# A nanobody against a group 1 glycosyl transferase

The starting design was a nanobody that lay across a largely helical face of a group 1 glycosyl transferase from Thermoactinomycetaceae.

Target: MISSGRRRFWIATHEEWIRPSLKSEFFSYMGDIFRNSNCKLVCFTNKRSNQKQNIQYIPLAQSGRLWKEAHAVLTFASPSTSMKGVHSKSLLHGIPVITDDEGDHGYYVNHLYTGYIVDLRKWRENLVSAVEMMVKEPSVWLTMRANAKRMGKVYWGNWDEEV

Starting nanobody: QVQLQESGGGLVQPGGSLRLSCAASGSTISTYLVGWYRQDPGKGRELVALIASDGSTSYAGSVKGRFTISRDNAKNTVYLEMSSLKPEDTAVYYCNASNVFSSDGDRDFWGQGTQVTVSS

Modelled complex:
């Protein structure tokens, strides 16, 4: 359990990072499953402003907060150059990525090493499993974070590492 | 409500193997995150292995490659196969089942533990 003196576990996403065909169902489902958890979904968007129980909408002008405050990044969009950029930037900041198994997402996000790969056809169950593993045991999340930083450093330059 | 009972512990020589079982009753644990934890005297419980409802697993670095967690939903049981056992694996092993998204207040269930002792 995350300590009472800390921010709830942030799963950060962007409205444009969710396939249009899934968007309505995704936000409805996430609102339901996060209701009584120690985590919340934070969505960066200018298209929504209403606060829901455990879904928080934050204007894009504040998007820099994502890279400093998110515990995990969530994407369910089709592969694209933009999505490669999102995944790579998340790794550089040591932020594990939850994404689906379409296309080349697995080149940047290694299942159970730097994040969690969700079977798109079973996304509800797999998403629950991903969040449970990261939230229930901080050591799992901390390991993924360390791996993400290491892989981000491999792709984008040198970094001083502690042993 | 879920009740967990561990079994399979015992005394074994270094390099040996054991299979721990965590049998659940009261309701199915197929949708639960199940973990094995271990505890040395005077220390807190340490995560050993996790298995999620989708079958994904995670291991502590000290046991990776030597221990395997698995789930048999038909028997409502989770296993820990331990091989290449070392003296530092000596501990009481506990099974935990949890559901982070449960709407009720009883999200964690623990067994009573089973002793594993590795000594020459």
């Amino acid at each position: 359990m995350i300590s009472s003196g800390r921010r709830r576990f942030w799963i950060a996403t962007h409205e444009e990072w969710i396939r249009p065909s899934l968007k309505s169902e995704f936000f409805s489902y996430m609102g339901d499953i996060f209701r009584n958890s120690n985590c919340k979904l934070v969505c960066f968007t200018n298209k929504r402003s209403n606060q829901k129980q455990n879904i928080q909408y934050i204007p894009l002008a504040q998007s820099g907060r994502l890279w400093k405050e998110a515990h995990a990044v969530l994407t369910f969009a089709s592969p694209s150059t933009s999505m490669k950029g999102v995944h790579s930037k998340s790794l550089l900041h040591g932020i594990p990525v939850i994404t689906d198994d379409e296309g080349d997402h697995g080149y940047y996000v290694n299942h159970l090493y730097t994040g969690y790969i969700v079977d798109l056809r079973k996304w509800r169950e797999n998403l629950v499993s991903a969040v449970e593993m990261m939230v229930k045991e901080p050591s799992v999340w901390l390991t993924m974070r360390a791996n993400a930083k290491r892989m981000g450093k491999v792709y984008w330059g040198n970094w001083d590492e502690e042993v | 409500q879920v009740q967990l009972q561990e079994s399979g512990g015992g005394l074994v020589q270094p390099g040996g193997s054991l299979r721990l079982s965590c049998a659940a009753s009261g309701s199915t644990i197929s949708t639960y995150l199940v973990g094995w934890y271990r505890q040395d005297p005077g220390k807190g419980r340490e995560l050993v292995a996790l298995i999620a409802s989708d079958g994904s697993t995670s291991y502590a670095g000290s046991v990776k490659g030597r221990f395997t967690i698995s789930r048999d939903n038909a028997k409502n049981t989770v296993y820990l196969e331990m091989s290449s056992l070392k003296p530092e694996d000596t501990a009481v092993y506990y099974c935990n089942a949890s559901n982070v998204f449960s709407s009720d207040g009883d999200r964690d269930f623990w067994g009573q533990g089973t002793q594993v002792t590795v000594s020459s």

Residues are numbered sequentially along each chain, without an antibody numbering scheme. All structures and binding changes described here were computed, and none was measured.

The nanobody's CDR1 residue L33 rested on target E132, M133 and K136, while framework residues Y37 and L47 met target E137. CDR2 hydrogen-bonded to target H111, Y116 and S129. In CDR3, F101 occupied a mostly hydrophobic patch, and D108 formed a salt bridge with target K136. Every mutation below is in the nanobody, and each design was built on and compared with the running best.

## CDR2 and CDR3 on the helical face

The first design carried D54->S + S58->W + S98->D. D54 had hydrogen-bonded to target Y116, S58 had grazed target M133 and V140, and S98 had rested on target K136. The combination ranked worse and could not be placed reliably. Serine may be too short to reach Y116, or tryptophan too large for its site.

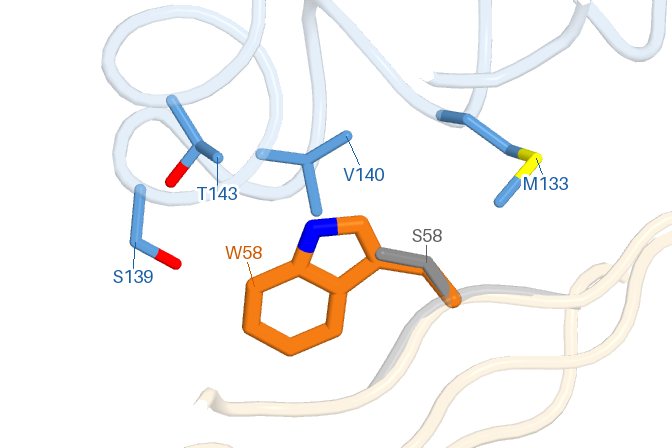
S58->W laid onto the earlier pose near target M133, S139, V140 and T143, with the old side chain gray, the new one orange and target residues blue. Only one of the repeated predictions is pictured each time, with dashes for its possible hydrogen bonds; the text goes by what most predictions agree on, which may be fewer bonds.

S98->E + F101->I changed the serine beside target K136 and the ring lying among target I33, F34, S37, V128, V131 and E132. This design was predicted to bind more weakly, and its position was uncertain. Isoleucine may cover the patch less fully than phenylalanine, though the glutamate could also be responsible.

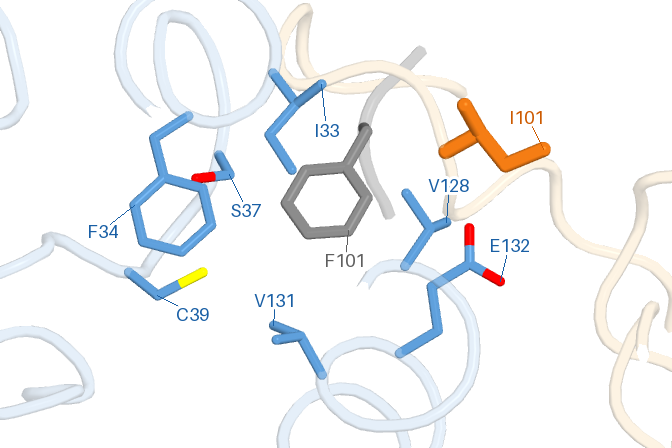
F101->I laid onto the earlier pose among target I33, F34, S37, V128, V131 and E132.

D54->F + S98->D + S102->E replaced the partners of target Y116 and K136, along with a serine at the edge of target N36. The mutations were expected to reduce affinity, and no dependable arrangement emerged. Phenylalanine cannot keep aspartate's hydrogen bond, and the new acids offered no evident compensation.

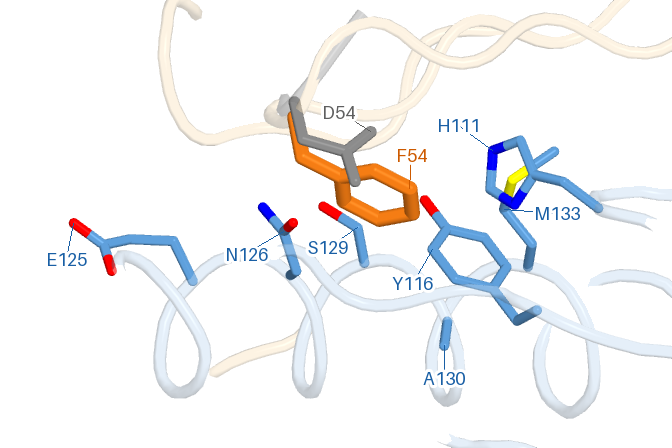
D54->F laid onto the earlier pose near target H111, Y116, N126 and S129.

T57->A trimmed a residue that only brushed target L112 and M133. The design ranked worse, with no trustworthy placement. Such light contacts do not explain the loss; threonine's branched side chain may help support the strand leaving CDR2.

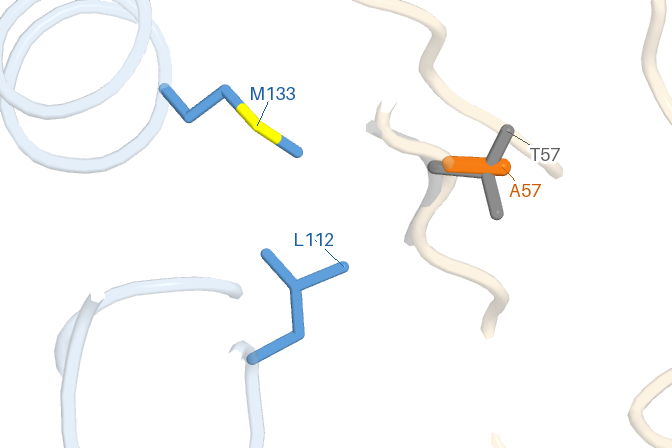
T57->A laid onto the earlier pose beside target L112 and M133.

N96->S + F101->Q altered a marginal neighbor of target K136 and the ring in the hydrophobic patch. The pair was predicted to destabilize the complex, and its geometry remained unresolved. A polar amide would plausibly suit that patch poorly, although it was not tested alone.

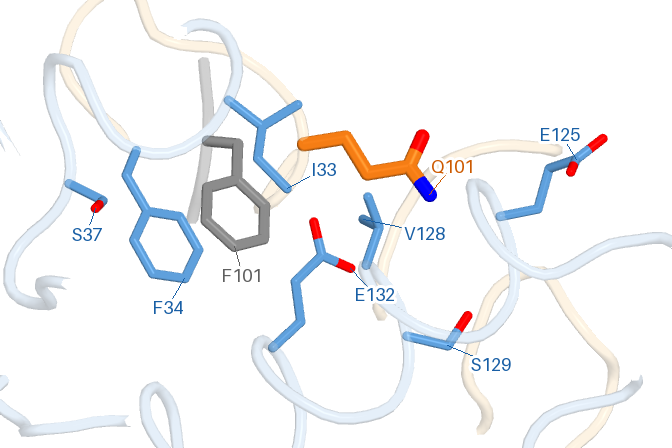
F101->Q laid onto the earlier pose near target I33, F34, S37 and V128.

D54->E lengthened the acid that bonded to target Y116. Weaker binding was predicted, without a reliable pose. Since the charge was unchanged, the site probably depends on aspartate's particular reach.

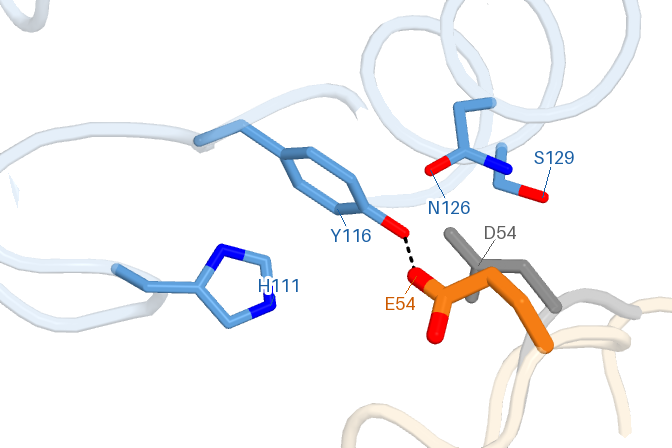
D54->E near target H111, Y116, N126 and S129.

## The rim and the flanking loops

In Y32->F + S58->A + S103->R, the tyrosine had made no lasting target contact, S58 had skimmed target M133 and V140, and S103 had skimmed target N36. This design was predicted to bind much more tightly and became the running best. The nanobody shifted, and R103 formed a backbone hydrogen bond to N36, while F32 and A58 stayed peripheral. D54 gained contact with target E125 and a hydrogen bond to target S129. Better seating of CDR2 may explain the gain, but no single mutation can be credited.

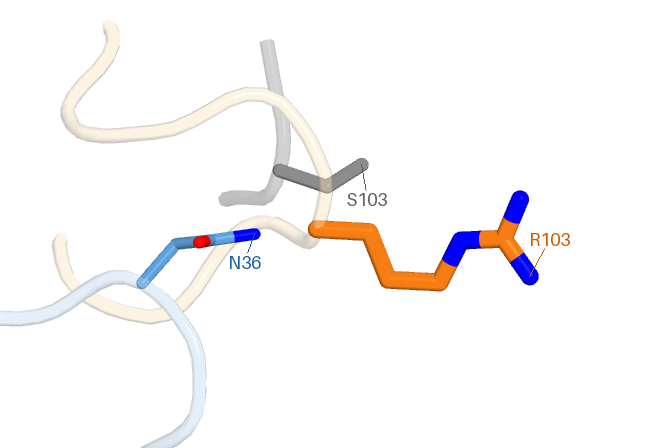
S103->R beside target N36.

V100->T added a hydroxyl to a residue that leaned on target E132 and bonded to it through the backbone. The design ranked worse. Threonine kept both interactions, and S56 regained a bond to target H111, but D54 lost its hold on target E125 and S129. A polar group here may have disturbed the seating of CDR2.

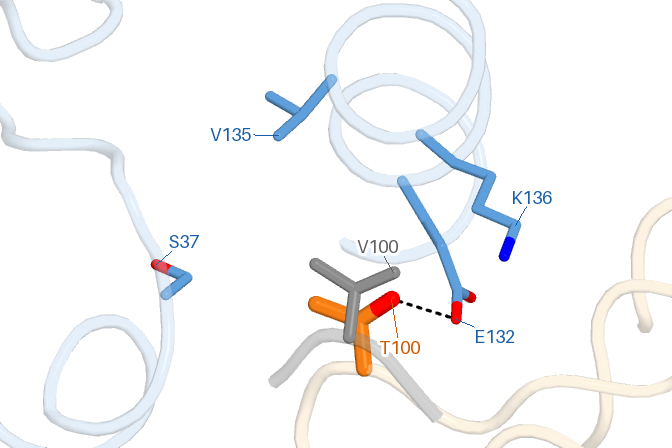
V100->T near target S37, E132, V135 and K136.

D54->T + T57->W + S98->Y came next. D54 by now bonded to target Y116, N126 and S129, T57 lay lightly against target L112 and M133, and S98 met target K136. Affinity was expected to fall sharply, and the nanobody had no well-defined position. Disrupted hydrogen bonding and crowding by the rings are both plausible causes.

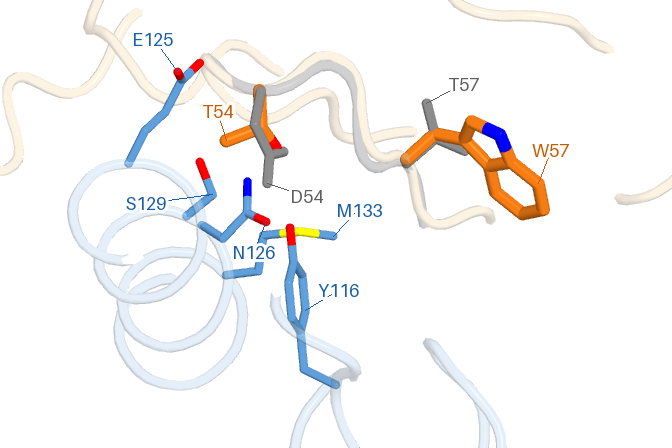
D54->T + T57->W laid onto the earlier pose near target Y116, N126, S129 and M133.

## Around target E132 and K136

N96->Y placed a ring where asparagine had just reached target K136. It was predicted to destabilize the complex greatly. Tyrosine made no closer contact, and although D106 gained a salt bridge to K136, S98 lost touch with that lysine. R103 also lost its bond to target N36, and D54 its contact with target E125, suggesting that the ring displaced neighboring loops.

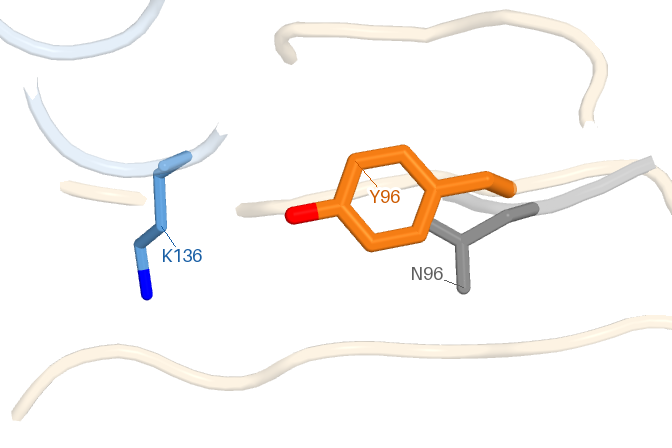
N96->Y beside target K136.

L33->I reshaped the nanobody side chain resting on target E132, M133 and K136. It was expected to enhance affinity and was carried forward. Isoleucine kept those partners, L50 reached K136, and S53 gained hydrogen bonds to E132. D54 lost contact with target E125, and F101 with target C39 and E132. Branching nearer the backbone may have let the adjacent CDR2 settle more favorably.

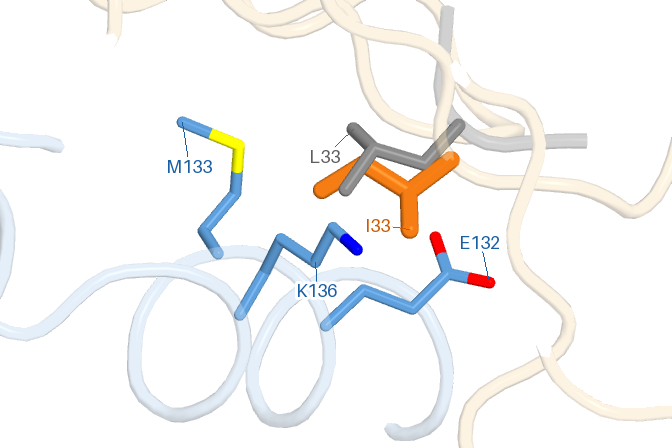
Nanobody L33->I against target E132, M133 and K136.

S53->R + D106->T replaced a serine bonded to target S129 and E132 and an aspartate with no persistent target contact. The design ranked better and became the running best. R53 formed a salt bridge with E132 and lay along target E125 and V128, while D54 and F101 recovered their contacts with E125 and E132, respectively. A long, positive side chain suits this acidic stretch and is the likelier cause, although T106, still away from the target, may have contributed.

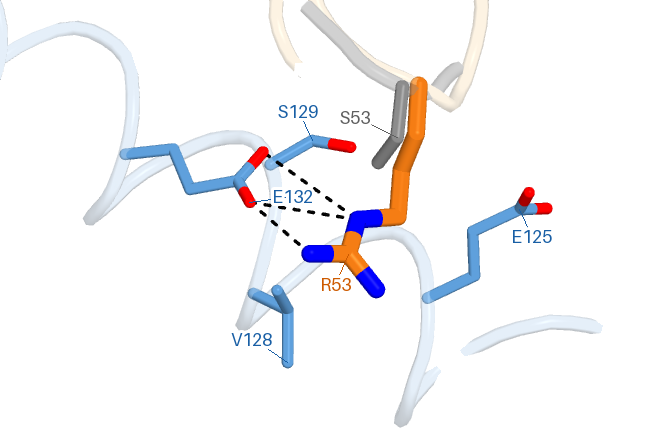
S53->R near target E125, V128, S129 and E132.

## CDR2 and its neighbors

R53->Y + D54->Y exchanged the salt-bridge partner of target E132 and the acid bonded to target Y116, N126 and S129. The design ranked far worse and could not be positioned with confidence. Adjacent bulky rings probably could reproduce neither the charge pairing nor the compact hydrogen-bond network.

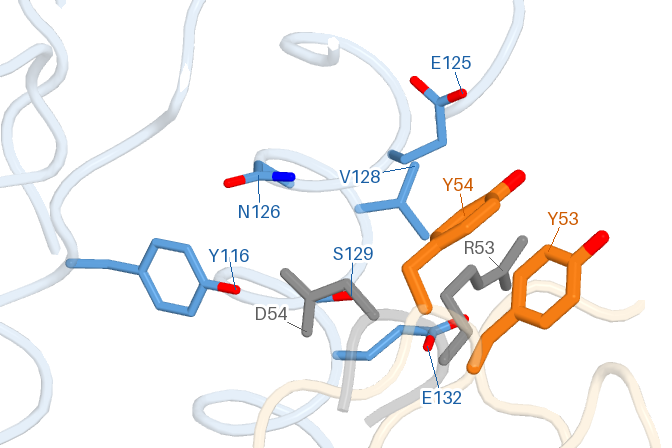
R53->Y + D54->Y near target Y116, E125, N126, S129 and E132.

A52->S + T57->D changed an alanine lying against target S129 and M133 and the threonine bordering target L112 and M133. Predicted affinity was essentially unchanged, and the running best was retained. S52 additionally touched target E132, R53 gained a backbone bond to it, and D57 remained marginal. Position 57 evidently did not require threonine in this setting, perhaps because aspartate also offers a short polar side chain.

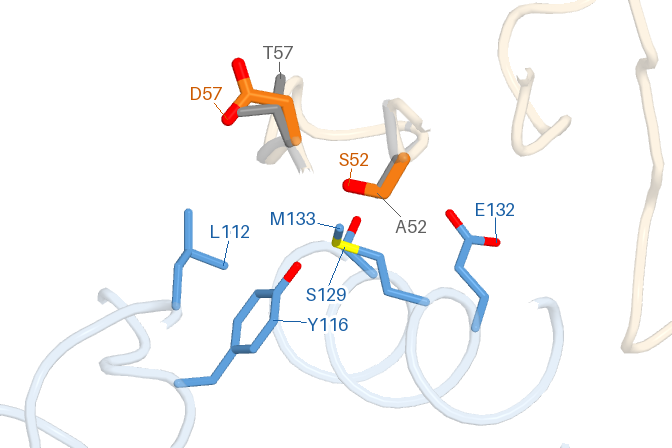
A52->S + T57->D near target L112, Y116, S129, E132 and M133.

L50->Y + V100->P + R103->H altered a leucine against target K136 and E137, a valine against target E132 and V135, and an arginine near the like-charged target R35. Much weaker binding was predicted, with no credible placement. Any relief of repulsion may have been outweighed by crowding from tyrosine or backbone strain from proline.

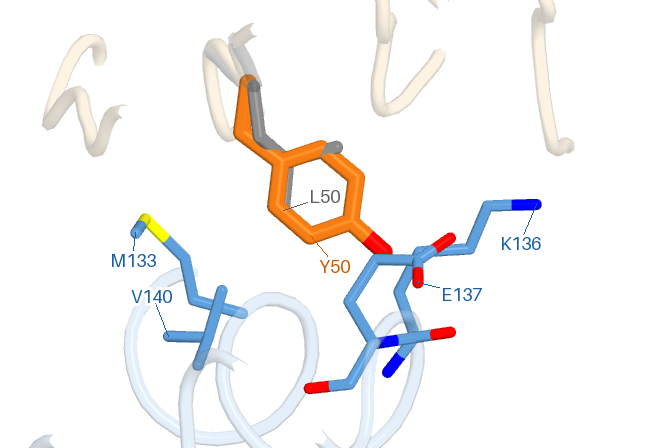
L50->Y laid onto the earlier pose near target M133, K136, E137 and V140.

T57->I + S98->N + G105->Y replaced the threonine skirting target L112 and M133, a serine now hydrogen-bonded to target K136, and a glycine close to target N36. The set was expected to reduce affinity substantially. I57 stayed peripheral and Y105 met target S37, while N98 touched K136 without the hydrogen bond. That missing bond, or the loss of glycine's flexibility, may have cost more than the new contact supplied.

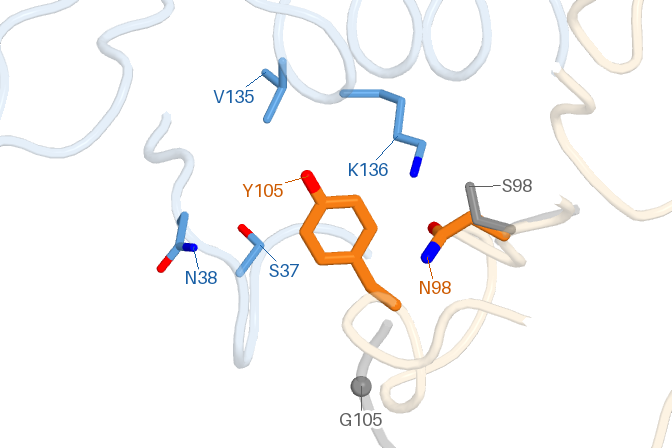
S98->N + G105->Y near target S37, N38, V135 and K136, with the old nanobody laid onto the new pose.

## What the target asks of a binder

The best design overall carried Y32->F + L33->I + S53->R + S58->A + S103->R + D106->T. It ranked far better than the start, and its interface was predicted with confidence.

Final nanobody: QVQLQESGGGLVQPGGSLRLSCAASGSTISTFIVGWYRQDPGKGRELVALIARDGSTAYAGSVKGRFTISRDNAKNTVYLEMSSLKPEDTAVYYCNASNVFSRDGTRDFWGQGTQVTVSS

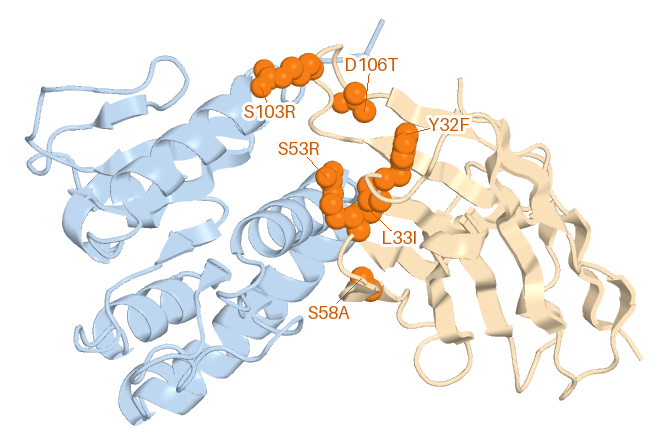
The whole final complex, with the target pale blue, the nanobody pale orange and side chains that differ from the start as orange spheres.

The predictions favor hydrophobic contact combined with precisely placed polar groups. Nanobody F101 supplies a ring for the patch around target I33, F34, V128 and V131. Isoleucine at nanobody position 33 and valine at 100 provide branched, nonpolar cover for the helix bearing target E132. In CDR2, the favored pairing is arginine at 53 for target E132 and the short aspartate at 54 for target Y116, N126 and S129. Target K136 is served by compact polar N96 and S98 and acidic D108, while nanobody Y37, L47 and L50 meet target E137.

The predictions argue against lengthening nanobody D54, making position 100 polar or placing a ring at 96. Designs that replaced F101 or S98, or added bulk at 50, 57 or 58, also ranked worse, though always with other mutations present, so those cautions are less certain.